Client: The target is prephenate dehydrogenase from Ruminococcus.

Target sequence: MRILVVGMGLIGGSICKSIKAATSHAVYGCDVQQAVLDDAIADGAIDGTGTMTDGTYDMIILCLHQRIAIQMVQEALPKIPAGTILVDTCGLKGRMVRDLTYRCRKADVRYVGTHPMAGREKNGYYASIPNLFQNANLIVTPVDGTDEAALDTVKELADQMGFGKIVTATPMWHDNMIAYTSQLAHVVSSSYVKDFCMDDALSFSGGSFQDMTRVATMDESMWAALFLDNRDNLLYHLDLLIENLTDYRDALKQRDEERLQYLIAEGRQIQEENVRKRQEQNELQKGETA

Starting minibinder: DIQVAESNYKKDGDKYTGTVTLAINGKLKKYKIKEFSEEKNILILIDKDGKELKLKALGINIYEYSIHIRALTEDGERPIIQLEKAED

Backbone model:
């Protein structure tokens, strides 16, 4: 295939490097920063540069923020050939899938919504690596009318790139789960570091403190927009966490040892059952035979 | 496995109307909201053939653009049903 990657940041650059390492596809890059494109060619990450309107690509992969991606697709779509596979990699799917599905259907462009569950603490092309996706999950969010052959092509490419698991979810369920597993974790981590004890905490801490605080160094402009773009889902999970934390606070105020034991046992039992279910799912998905 | 694929609702007084598409084990099925009652803790969905999917609401959170319902099916599944507010 001839593949255009739009947005040569961490994800886009890593997609280019991964595809070139694992396949014989021709890969082209698009970015506003010419220096990044020059370096990507020198690195062998791309075979050349391109634009969404060239009309020569079998697949276009968007690695852009949601608002920019929608705008660029709207502007380019009249010049994208029918049958082209258009893929996005945005961290939120609800609005993205709704808008792009509608627009792409009108132009006979085969849209597939995705989210690679991979990242690093660093951003940009110079942080990109060819094995970023090794053993990572790729979430695909097909809707009614998603082209099955295009979806299969995306899944085959993902397997070649080294993704460990392809997860199918609805766009709405995806965004709800991301609010829980990613956005809430960032809110909690950011809130947790705001104690005056923080200056001395490293001398008194181990791995659990480091795990809880790892993601507090988030970019305020980007994450504020992401939180608001998924506002009601994030509120739902935040409200539940506040309620569960309040149960501990109230039990402590009442010196209620039995209540504390109950709360701890409840959390332990939920986590133990979840670990058991994941182990069972992993065994079934391996297709083990005697 | 039950996931909401698409939904919308409108509220007129105490009455909720709208549609819900569920992915049930990966297969899409379309419903209308027959009844949603915060007071009765119920959500009743009805398909094109008149068959009902009756859900007990174990928890309800109402936000500006959506309602999140921790639901229980008659056969014991516990989906989260998200109803999105219909656009004006």
């Amino acid at each position: 295939m001839r593949i255009l990657v739009v947005g040569m940041g961490l994800i886009g650059g890593s997609i280019c490097k991964s595809i070139k390492a694992a396949t014989s596809h021709a890969v082209y890059g698009c970015d506003v920063q010419q220096a990044v494109l020059d370096d990507a060619i020198a690195d062998g990450a791309i075979d050349g540069t391109g634009t969404m309107t060239d009309g020569t690509y079998d697949m276009i992969i968007l690695c852009l923020h949601q608002r920019i991606a929608i705008q660029m697709v709207q502007e380019a779509l009249p010049k994208i050939p029918a049958g082209t596979i258009l893929v996005d990699t945005c961290g939120l799917k609800g609005r993205m899938v709704r808008d792009l599905t509608y627009r792409c259907r009108k132009a006979d462009v085969r849209y597939v919504g995705t989210h690679p569950m991979a990242g690093r603490e660093k951003n940009g092309y110079y942080a990109s690596i060819p094995n970023l996706f090794q053993n990572a999950n790729l979430i695909v969010t097909p809707v009614d009318g998603t082209d099955e052959a295009a979806l299969d092509t995306v899944k085959e490419l993902a397997d070649q790139m080294g993704f460990g698991k392809i997860v199918t979810a609805t766009p709405m369920w995806h965004d709800n789960m991301i609010a829980y597993t990613s956005q809430l974790a960032h809110v909690v981590s950011s809130s947790y570091v705001k104690d005056f004890c923080m200056d001395d905490a490293l001398s008194f801490s181990g791995g659990s403190f480091q795990d809880m605080t790892r993601v507090a160094t988030m970019d305020e402009s980007m994450w504020a927009a992401l939180f608001l773009d998924n506002r009601d889902n994030l509120l739902y999970h935040l409200d539940l966490l506040i309620e569960n934390l309040t149960d501990y606070r109230d039990a402590l105020k009442q010196r209620d040892e039995e209540r504390l034991q109950y709360l701890i046992a409840e959390g332990r039992q939920i986590q133990e059952e979840n670990v058991r279910k994941r182990q069972e799912q992993n065994e079934l998905q391996k297709g083990e035979t005697a | 496995d039950i996931q909401v694929a698409e939904s919308n609702y409108k509220k007129d007084g105490d009455k909720y109307t709208g549609t819900v598409t569920l992915a049930i084990n990966g297969k899409l099925k379309k419903y209308k909201i027959k009844e949603f009652s915060e007071e009765k803790n119920i959500l009743i969905l009805i398909d094109k053939d008149g068959k009902e999917l009756k859900l007990k609401a174990l928890g309800i959170n109402i936000y500006e653009y959506s309602i999140h319902i921790r639901a229980l099916t008659e056969d014991g599944e516990r989906p989260i049903i998200q109803l999105e507010k219909a656009e004006d």

Consultant: Every structure and change in binding discussed here is computed, not measured.

Client: What's the binding verdict on Y63F with E64F?

Consultant: Unfavorable: predicted binding is far weaker, so the starting design remains the incumbent. Binder loop residue Tyr63 packs against target Asp232, Leu235 and Tyr236, hydrogen-bonding to Asp239 and the Tyr236 backbone, while binder Glu64 forms a salt bridge with target Arg231. Phenylalanines lack the hydroxyl and the charge, which may explain why this candidate cannot be placed reliably.

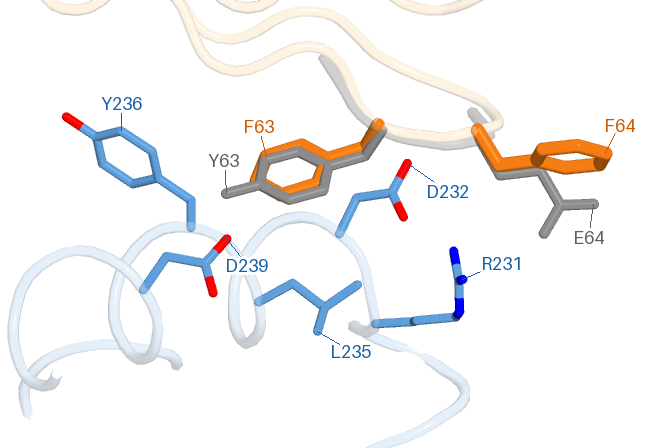
Y63F and E64F, overlaid on the earlier pose near target Arg231, Tyr236 and Asp239, with old side chains gray, new ones orange and target residues blue. Only one of the repeated predictions is pictured each time, with dashes for its possible hydrogen bonds; some don't hold up in repeat predictions, and the text doesn't count them.

Client: Would you expect Q3W, A5Q and N61F to destabilise the complex?

Consultant: Yes, the complex is likely destabilised severely, and we drop them. Binder Gln3 hydrogen-bonds to the target's Thr170 backbone and lies against its Trp173; binder Ala5 touches Thr170, and Asn61 touches target Tyr236. All the replacements are larger, so crowding is plausible, but no dependable pose emerges to check.

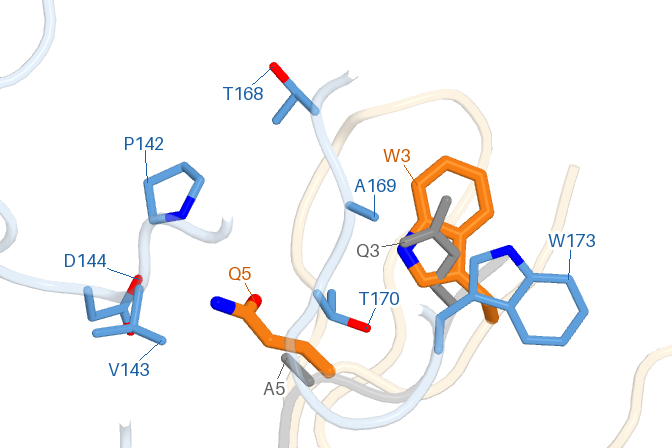
Q3W and A5Q near target Thr170 and Trp173.

Client: Explain what S66H and H68K do to binding.

Consultant: They greatly impair predicted binding, so the incumbent stays. Binder Ser66 hydrogen-bonds to target Asp232 through backbone and side chain. Binder His68 rests on target Asp232 and Tyr236 and hydrogen-bonds to Asn233. The candidate's position is uncertain; perhaps histidine is too big at 66, or flexible lysine replaces a flat ring poorly.

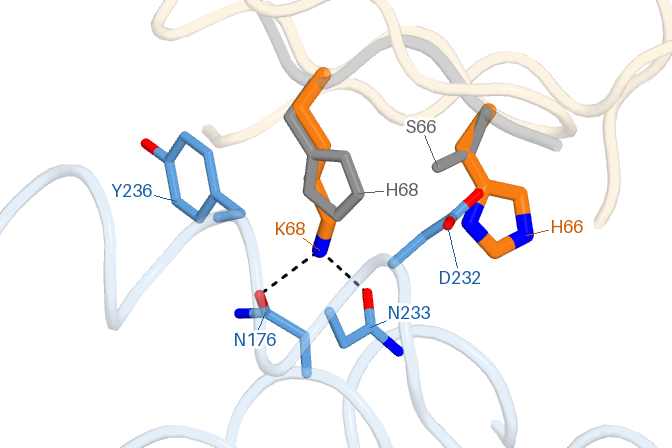
S66H and H68K near target Asp232, Asn233 and Tyr236.

Client: What's the verdict on K51N with H68F?

Consultant: Favorable: stronger predicted binding, making this the incumbent. Binder Phe68 gives up histidine's hydrogen bond but packs against target Asp232, Asn233 and Tyr236. Elsewhere, binder Tyr63 loses its bond to the Tyr236 backbone, and binder Gln82 its packing on target Asn176. Position 51 makes no lasting contact either way, so the nonpolar ring is the likelier cause, though it isn't tested alone.

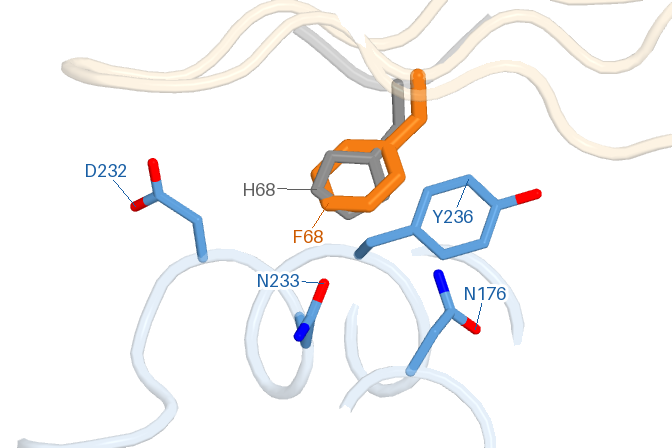
H68F beside target Asp232, Asn233 and Tyr236.

Client: Would E64Y and E84M destabilise the complex?

Consultant: No, its stability likely stays about the same, and we keep the incumbent. Binder Tyr64 only grazes target Arg231 and Asp232, while binder Met84 retains glutamate's packing on target Met172. The salt bridges to target Arg231 and Arg98 both vanish, suggesting neither is essential.

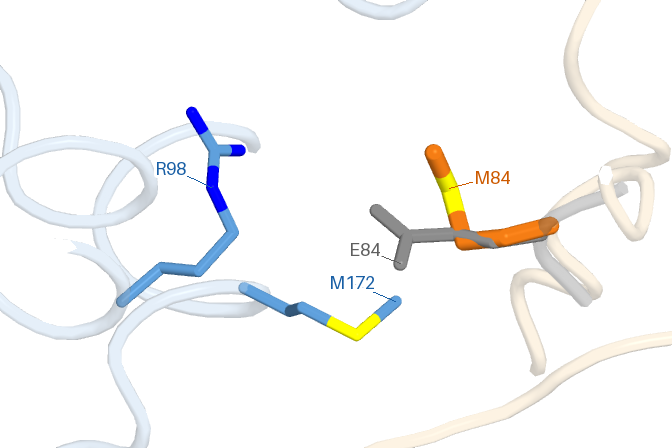
E84M near target Arg98 and Met172.

Client: What do Q3R and E64D do to binding?

Consultant: They sharply impair it in the prediction and are discarded. No credible pose remains. Shorter aspartate might miss target Arg231, but the binder has just tolerated losing that bridge. Suspicion therefore leans toward binder Arg3, long and charged where glutamine fits against target Thr170 and Trp173.

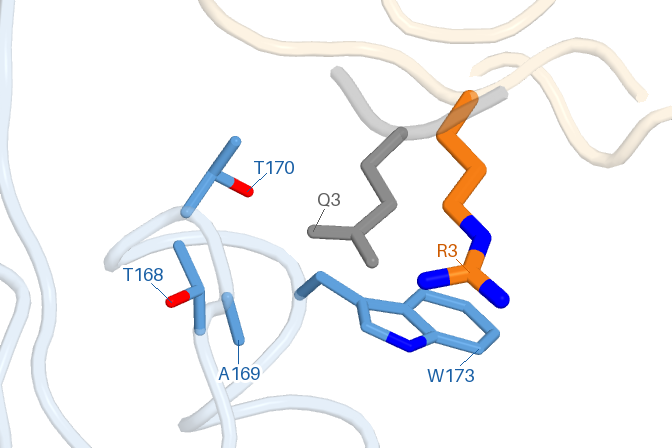
Q3R near target Thr170 and Trp173.

Client: What's the verdict on A5S, A23R and Y63R?

Consultant: Unfavorable: much weaker predicted binding, so nothing carries forward. Binder Ala5 packs on target Thr170, which Ala23 just brushes, and both turn polar. Binder Arg63 could in principle pair with target Asp239, but it lacks the ring that covers Leu235 and Tyr236. Without a trustworthy pose, the cause stays open.

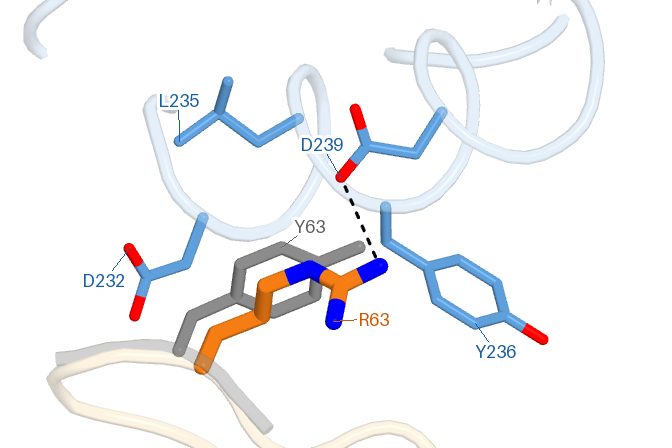
Y63R near target Asp232, Leu235, Tyr236 and Asp239.

Client: Would you expect Q3E, Y63E and Y65H to destabilise the complex?

Consultant: Yes, probably by a lot, and the incumbent holds. The candidate finds no convincing placement. Binder Glu63 would put negative charge near target Asp232 and Asp239, which could repel it. Binder Gln3 is also lost, whereas binder Tyr65 bonds to Asp232 through its backbone, something histidine could still offer.

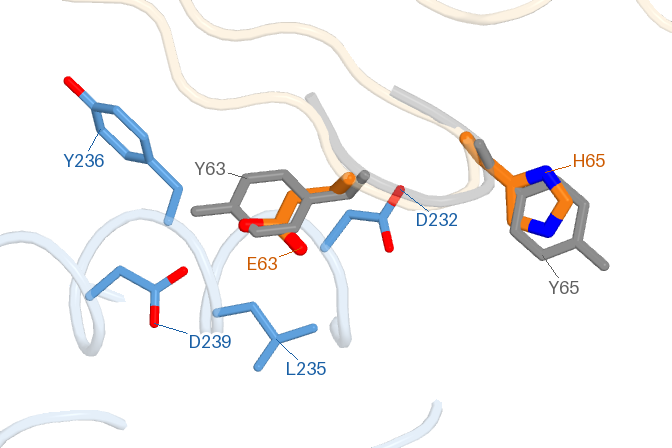
Y63E and Y65H near target Asp232, Tyr236 and Asp239.

Client: Explain the effect of E64P, F68H and A86E.

Consultant: They impair modelled binding heavily, leaving the pose unresolved, and are rejected. Binder position 68 returns to histidine, which the starting design accommodates, and Ala86 has no stable target contact. Besides removing the bridge to target Arg231, proline may distort the binder loop holding Tyr63 and Tyr65, though that is inference.

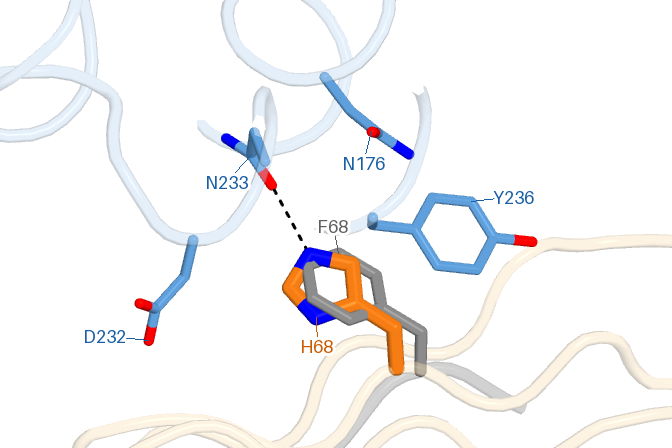
F68H near target Asp232, Asn233 and Tyr236.

Client: What's the verdict on V4T, N61H and S66T?

Consultant: Favorable: binding is predicted to strengthen, and this becomes the incumbent. Each keeps its predecessor's contacts: binder Thr4 with target Met172 and, by a backbone hydrogen bond, Thr170; His61 with target Tyr236; Thr66 with target Asp232. Elsewhere, binder Lys30 gains a salt bridge to target Asp144, and binder Gln82 packs and hydrogen-bonds with target Asn176, though binder Arg70 slips off Tyr236. Threonine suits strands and may steady these, but the credit can't be divided.

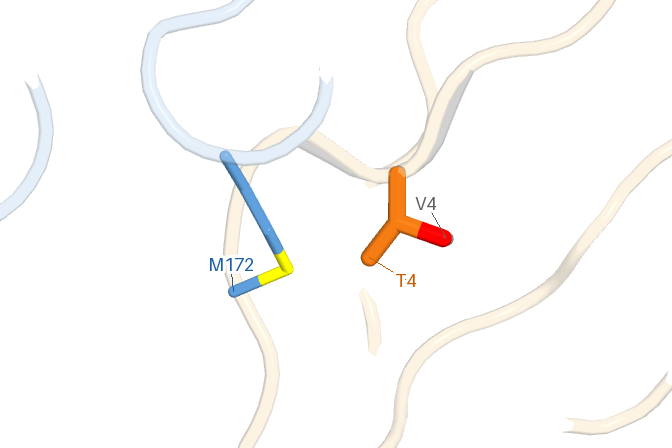
V4T beside target Met172.

Client: Would T4V, T66S and I80R destabilise the complex?

Consultant: Yes, a large destabilisation is expected, so we keep the incumbent. The reverted binder positions 4 and 66 hold their contacts. Binder Arg80 trades isoleucine's packing on target Trp173 for a hydrogen bond to Tyr236. Binder His61 gains a bond to target Glu243, but binder Gln3 loses its bond to Thr170 and Gln82 its packing on Asn176. New polar contacts may not repay the lost hydrophobic one, although the reversions could contribute too.

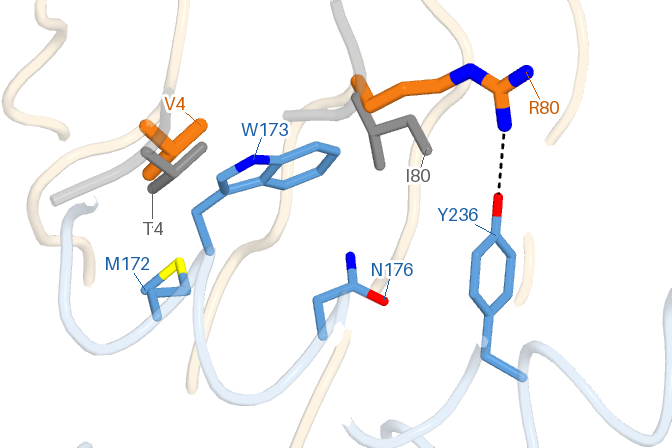
T4V and I80R near target Met172, Trp173 and Tyr236.

Client: Explain what E6I and E84N do to binding.

Consultant: They impair predicted binding and are left behind. Binder position 6 hardly reaches target Met172 with either residue, and position 84 packs on it with both. Binder Glu87 gains a salt bridge to target Arg98, while binder Thr66 loses a hydrogen bond to target Asp232. That loss may matter, but contacts at the mutated sites don't explain the decline.

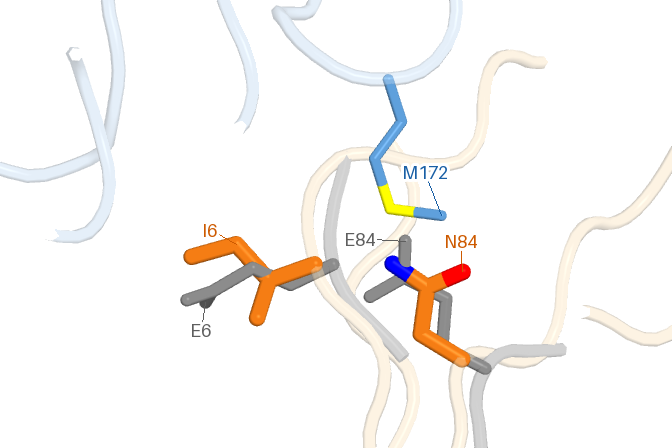
E6I and E84N near target Met172.

Client: What's the verdict on A23M with R70Q?

Consultant: Favorable: stronger predicted binding, and a new incumbent. Where binder Ala23 scarcely reaches target Thr170, methionine stretches across Thr168, Ala169 and Thr170. Binder Gln70 hydrogen-bonds to target Tyr236, which arginine only skims, and binder Ile80 now packs on that ring too. Both mutations turn marginal contacts into closer ones, so either or both may help.

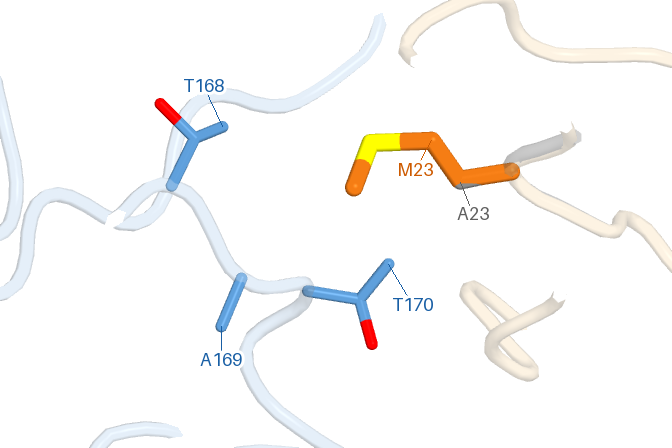
A23M against target Thr168, Ala169 and Thr170.

Client: Would you expect A5I and L28F to destabilise the complex?

Consultant: Yes, it is likely destabilised greatly, and neither is kept. Binder Ile5 still touches target Thr170, binder Phe28 still touches target Asp144, and both newly reach target Val143. Binder Gln3 also gains packing on Thr170. The added contacts don't explain the outcome; the extra bulk may strain the fit.

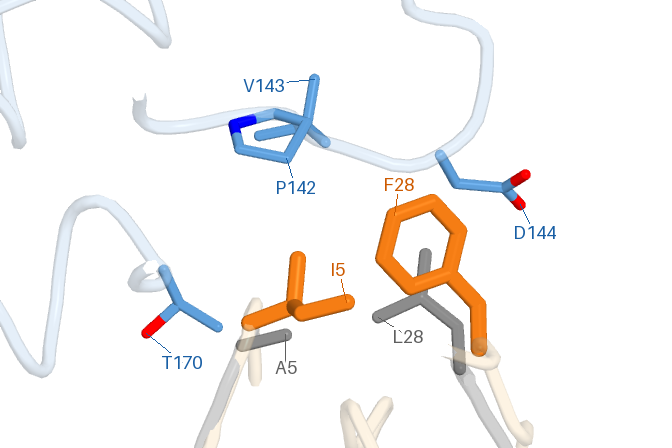
A5I and L28F near target Val143, Asp144 and Thr170.

Client: What do K32D and E84M do to binding?

Consultant: They leave predicted binding essentially unchanged, so the incumbent stands. Binder position 32 has no persistent target contact before or after. Met84 again keeps the packing on target Met172 without the salt bridge to Arg98, reinforcing the impression that this charge pair is dispensable.

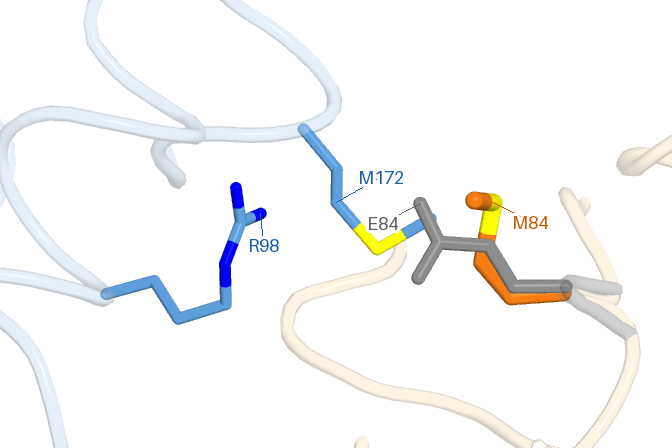
E84M beside target Arg98 and Met172.

Client: Which design comes out best overall?

Consultant: The incumbent, carrying V4T, A23M, K51N, N61H, S66T, H68F and R70Q. It is predicted to bind far better than the start, with a confidently modelled interface.

Final sequence: DIQTAESNYKKDGDKYTGTVTLMINGKLKKYKIKEFSEEKNILILIDKDGNELKLKALGIHIYEYTIFIQALTEDGERPIIQLEKAED

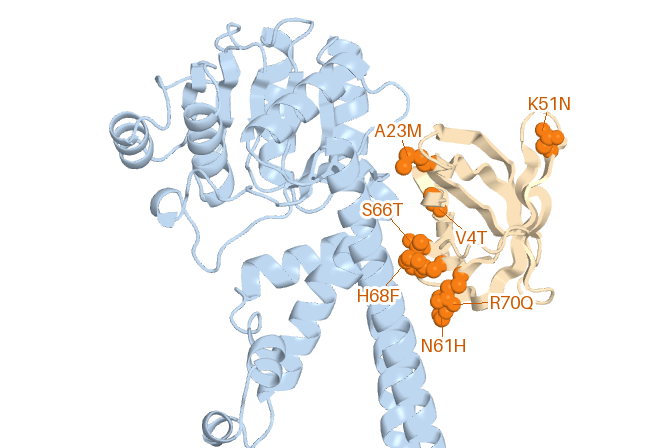
The final complex, with the target pale blue, the binder pale orange and side chains that differ from the start as orange spheres.

Client: What does this target want from a binder?

Consultant: The predictions favor covering two patches, though grouped mutations make individual preferences tentative. On the target helix spanning Asp232 to Asp239, they favor binder tyrosine at 63 for its ring and hydroxyl, a small hydroxyl residue at 66, and phenylalanine at 68. Backbone bonds from 65 and 66 hold Asp232, while His61 and Gln70 meet Tyr236.

Along target Thr168 to Asn176, they favor glutamine at binder position 3, a backbone bond from Thr4, small alanine at 5 and methionine's reach at 23. Hydrophobic Ile80 links target Trp173 and Tyr236, and polar Gln82 bonds to Asn176 and Asn233. The salt bridges from binder 64 and 84 look optional.

The predictions argue against replacing binder Gln3 or Tyr63, adding bulk at 5 and 28, putting proline at 64, or introducing positive charge at 68 or 80.